# Designing a minibinder for a conserved Sulfolobus protein

The target is a conserved protein from Sulfolobus acidocaldarius, or possibly one domain of it. Its site lies across helices near the two ends of the sequence, facing helices 1 and 4 of an 84-residue minibinder.

Target sequence: MSIDKDFLLIQDMILAKTSIEKALLHVNSRNEKTVYSWVQRELSGFFRKYSKNKDLANDIIKIQECISKEDYICLKQQLLSTKKKIEDQIDLLYKSMYRRAS

Starting binder: MSAGEVARNRRFIKAMIEMAIEKAPKDDPNAPELERIVREIDRSPDRPITKEEAREWIRALQPFADQGNRDAFVAIMFLKKVLE

Structures and outcomes here are computed predictions, with no experimental measurement behind them. Each candidate carries replacements in the binder and is compared with the parent sequence, the best design so far.

## F73L and F78R

Are F73L and F78R likely to harm binding? Yes, probably. In the parent, F73 rests against target Y98 and F78 against target F7, but the candidate cannot be placed reliably. Losing both aromatic rings and putting a charge beside F7 are plausible, inseparable causes.

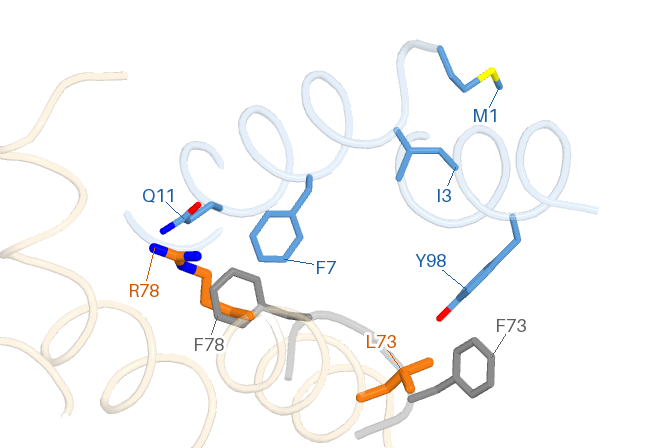
F78R and F73L near target F7 and Y98, with old side chains gray, new ones orange and target residues blue. Each close-up shows one of several predicted models, with close polar atoms joined by dashes; the text counts only contacts that most of the models share.

## N9R and D71N

Suppose N9R and D71N were introduced: what would happen to binding? It would probably weaken. The parent's N9 hydrogen-bonds to target Q11, and D71 to target Y94. The new arrangement is uncertain, but a longer arginine or an uncharged amide could disturb these bonds.

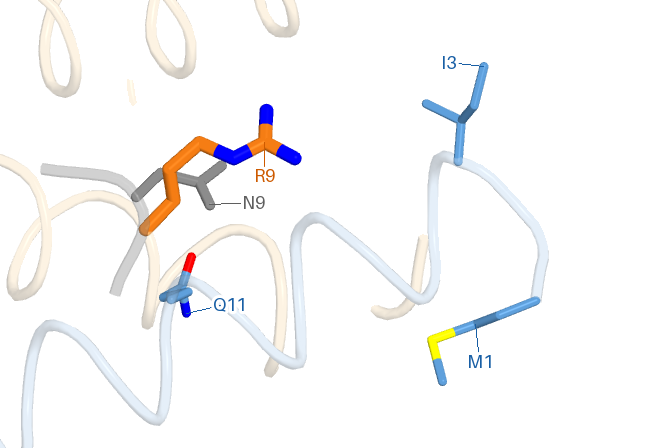
N9R near target Q11.

## R8L and F78V

What do R8L and F78V mean for target engagement? Probably weaker engagement. R8 lies along target Q11 and L15, while F78 meets target F7. No dependable complex emerges, perhaps because the shorter side chains cannot reach those partners.

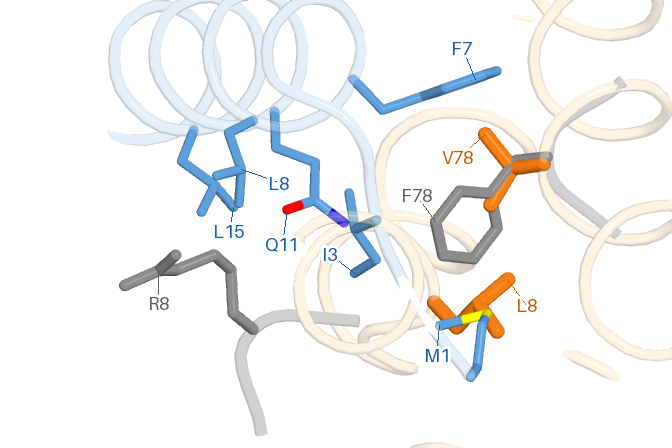
R8L and F78V, overlaid on the parent's pose, near target F7, Q11 and L15.

## R8K and R70W

Could you tell me whether R8K and R70W improve affinity? No, predicted affinity is about steady, and the parent stays.

K8 only grazes target Q11, whereas R8 lay along Q11 and L15. W70 gives up the arginine's salt bridge to target D91 and contact with Y94, meeting target I14 and K17 instead. As the binder shifts, its E5, F12 and M19 gain target L8, L15 and T18, respectively. Its R11 loses target L15, M19 loses target I14, and D71 loses its hydrogen bond. Gains and losses may cancel.

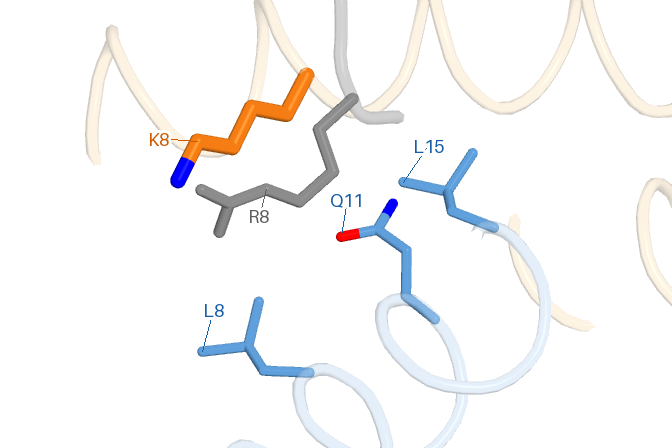
R8K near target L8, Q11 and L15.

## F73M

Could F73M cost the binder some grip? No, the predicted grip is about the same, so the parent keeps F73. Methionine lies against target Y98 as phenylalanine does, suggesting that a flexible nonpolar chain can stand in for the ring.

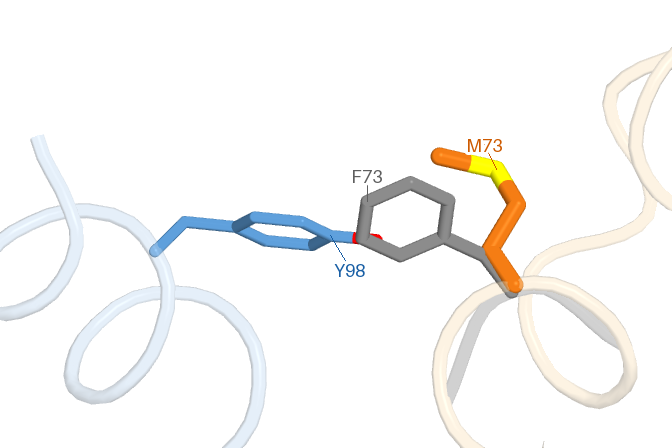
F73M near target Y98.

## M19D

Does M19D weaken or strengthen the association? It is predicted to weaken it. M19 touches target I14 and K17, while the aspartate variant has no reliable placement. Although K17 offers an opposite charge, a short carboxylate probably covers the hydrophobic I14 poorly.

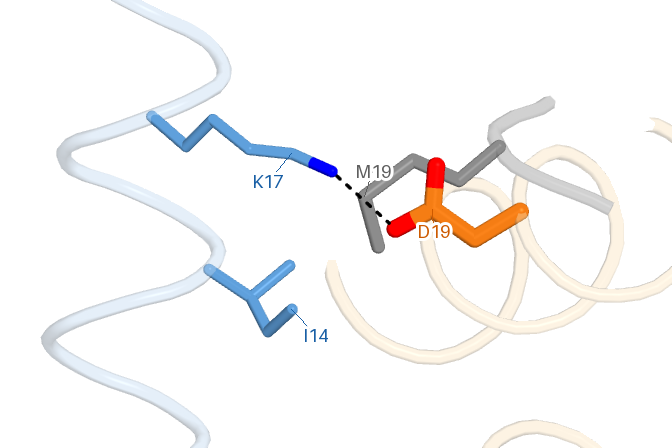
M19D near target I14 and K17.

## R70M

Is R70M likely to harm binding? No, it is likely beneficial, and it enters the parent sequence. Methionine gives up the salt bridge to target D91, keeps target Y94 and adds Y98. Nonpolar contact with the tyrosines seems worth more than the charge pair, which water can compete for.

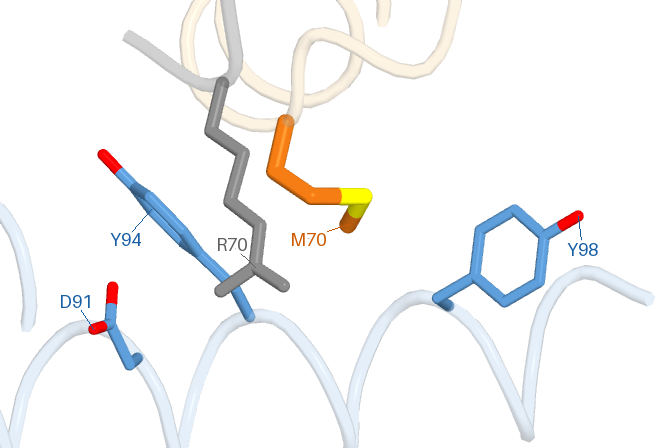
R70M near target D91, Y94 and Y98.

## D46N and F78W

What would happen to binding with D46N and F78W? It would probably weaken. Binder loop position 46 has no lasting target contact with either side chain, and W78 meets target F7 just as F78 does. The contacts do not explain the decline.

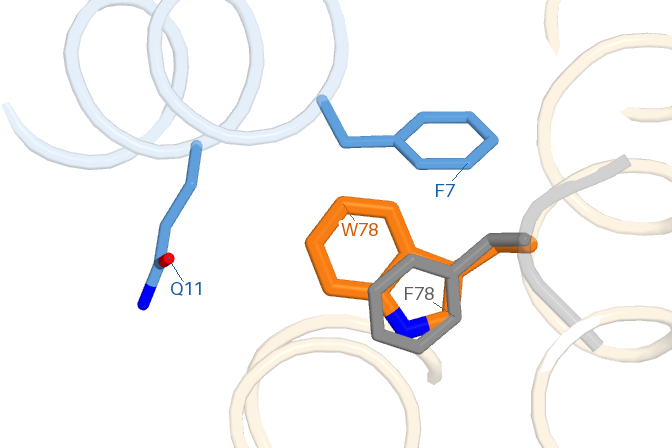
F78W near target F7 and Q11.

## E35R and F78W

Can you predict the consequence of E35R and F78W for engagement? It is probably weaker. Position 35, on binder helix 2, makes no steady target contact before or after its charge reverses, and position 78 still meets target F7. Again, the contacts offer no explanation.

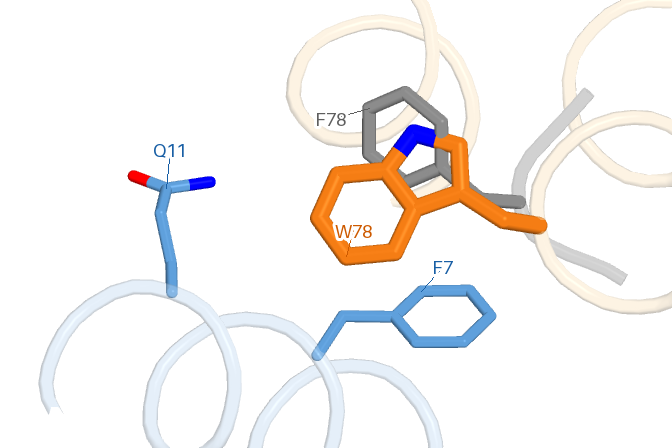
F78W beside target F7 and Q11.

## M70V and M77F

Do M70V and M77F improve affinity? No, predicted affinity drops sharply. The parent's M70 spans target Y94 and Y98, and M77 fits among target I3, F7 and M97. The candidate's position is unresolved. Valine may be too short, or phenylalanine too bulky and rigid.

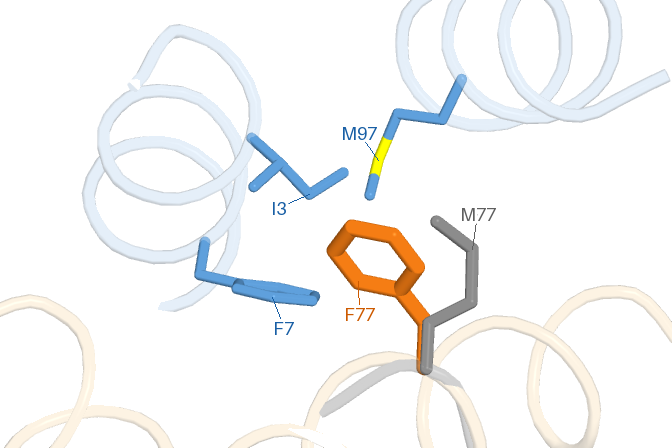
M77F, overlaid on the parent's pose, near target I3, F7 and M97.

## V6A and M16I

Could V6A and M16I loosen the grip? No, the predicted grip tightens, and both are carried forward. A6 drops the contact V6 makes with target F7, while I16 keeps target I14 but loses the methionine's contact with Y94. Lost contacts do not explain a gain. Alanine's preference for helices or a snugger isoleucine might help, but neither is tested alone.

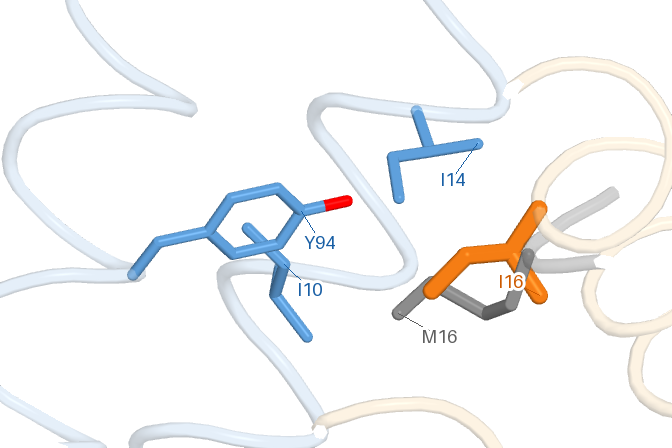
M16I near target I10, I14 and Y94.

## R8K and F12L

Do R8K and F12L weaken or strengthen the association? They are predicted to weaken it greatly. In this parent, R8 hydrogen-bonds to target Q11 and lies along Q11 and L15, but K8 holds neither. L12 retains target Q11 and I14 while losing the ring's contact with I10.

Binder N9 also loses its bond to target Q11, and F73 leaves target A101, although M77 gains target M97. The loosening around Q11 probably matters, but the blame cannot be divided.

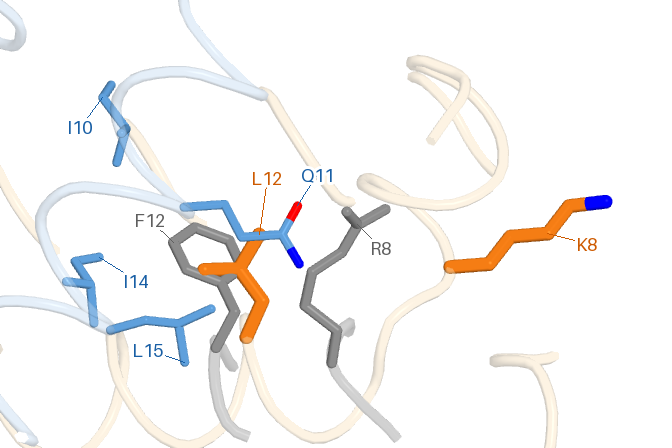
F12L and R8K near target I10, Q11, I14 and L15.

## N9R and D71W

Are N9R and D71W likely to harm binding? Yes, probably severely. N9 hydrogen-bonds to target Q11, while D71 both bonds to and rests against target Y94. No trustworthy complex is obtained. Both replacements are much larger, and tryptophan cannot accept a hydrogen bond as aspartate does.

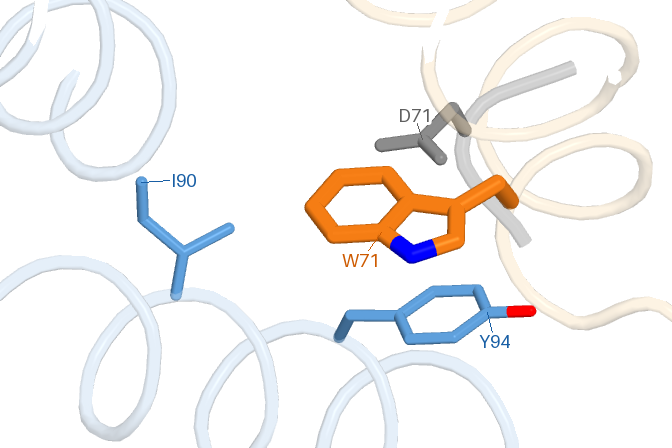
D71W near target I90 and Y94.

## N9R and F64V

Suppose N9R came with F64V: how would binding change? It would probably weaken. R9 loses the asparagine's bond to target Q11, as does neighboring R8. Position 64, on binder helix 3, has no stable target contact either way.

Binder M77 and K81 trade target F7 for M97 and I3, respectively, while binder F12 picks up F7. Every N9R candidate fares worse, suggesting that arginine fits poorly, though it is never tested alone.

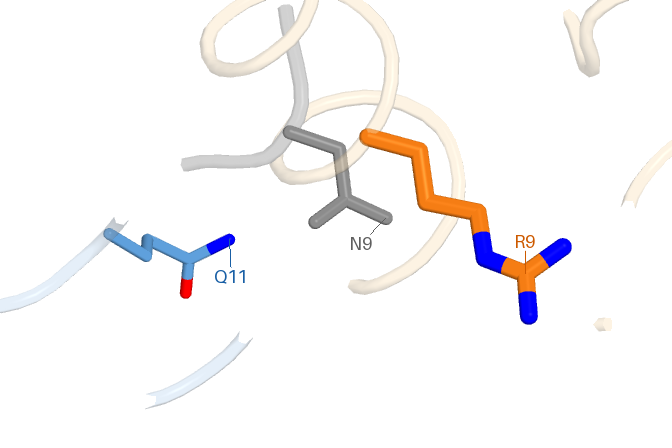
N9R beside target Q11.

## R11Y and F78R

What do R11Y and F78R imply for engagement? Probably much weaker engagement. The parent's R11 only brushes target L15, while F78 sits against target F7. The candidate has no dependable placement. As with the earlier F78R pairing, charge beside F7 is a suspect, but R11Y may contribute.

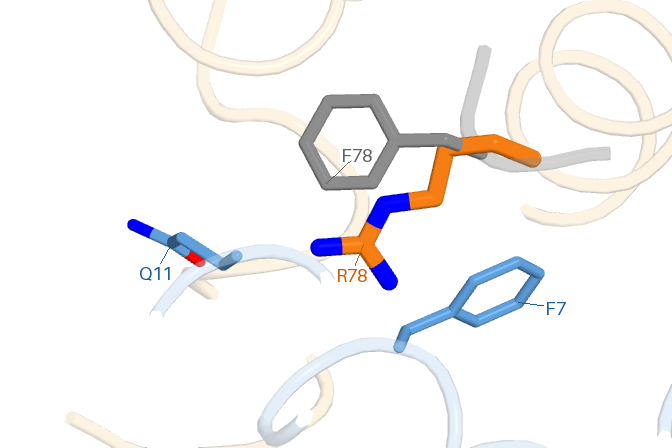
F78R near target F7 and Q11.

## E35R and F78W

Would you tell me whether E35R and F78W improve the present parent's affinity? Yes, predicted affinity improves, and both are kept. Position 35 still has no steady target contact, and W78 takes over the contact with target F7.

The same pair fares worse before V6A and M16I are present. Removing V6 from beside target F7 might make room for the larger ring, but the contacts do not establish this, and variation between predictions could contribute.

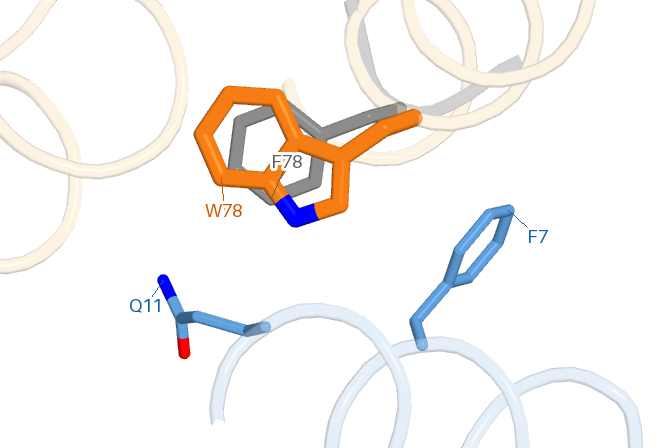
F78W with target F7 and Q11.

## R8P and M19R

Could R8P and M19R cost the binder some grip? Yes, the predicted grip loosens greatly. R8 lies along target Q11 and L15, and M19 against target I14, but the candidate cannot be positioned with confidence. Proline may disrupt helix 1, while arginine brings charge toward target I14 and the similarly charged K17.

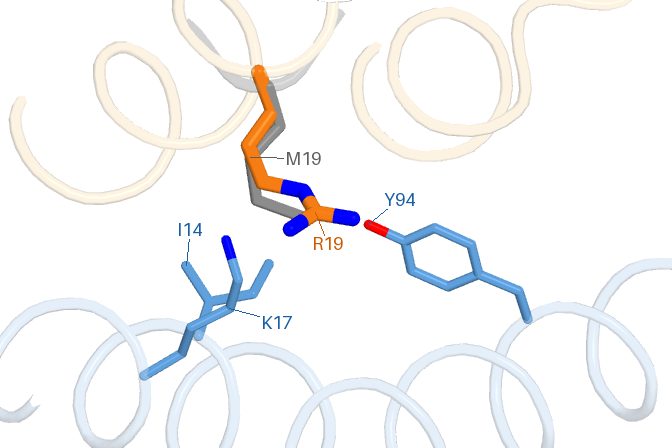
M19R near target I14, K17 and Y94.

## What this target wants from a binder

The best design carries V6A, M16I, E35R, R70M and F78W. It is predicted to bind far better than the start, with a confidently modelled interface.

Final binder: MSAGEAARNRRFIKAIIEMAIEKAPKDDPNAPELRRIVREIDRSPDRPITKEEAREWIRALQPFADQGNMDAFVAIMWLKKVLE

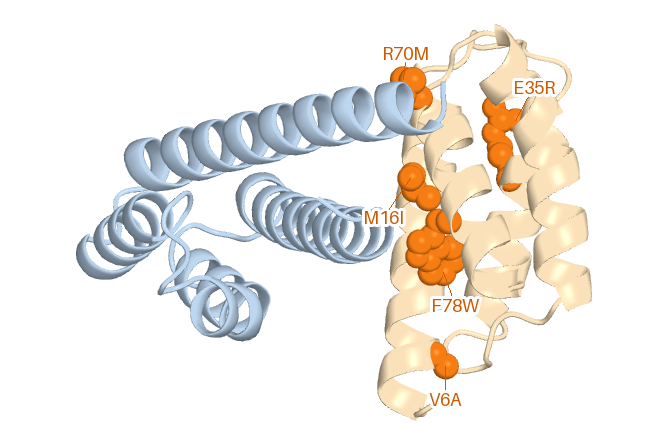
The final complex, with the target pale blue, the binder pale orange and side chains that differ from the start as orange spheres.

On binder helix 1, the predictions favor hydrophobic F12, I16 and M19 around target I14, with the F12 ring also reaching target I10 and Q11. Beside them, long R8 follows target Q11 and L15, and small, polar N9 hydrogen-bonds to target Q11.

On helix 4, they favor methionine at 70 against target Y94 and Y98, and phenylalanine or methionine at 73 against Y98. Binder V74 covers target Y94 and M97, and flexible M77 reaches target I3, F7 and A101. Position 78 suits an aromatic ring against target F7, with tryptophan favored only alongside the other final replacements. Binder D71 adds a hydrogen bond to target Y94, and K81 a salt bridge to target D4.

The predictions discourage charge at binder positions 19 and 78, bulky replacements at 9, 71 and 77, smaller side chains at 12 and 70, and proline at 8. Apart from M19D, these warnings rest on paired replacements and remain tentative.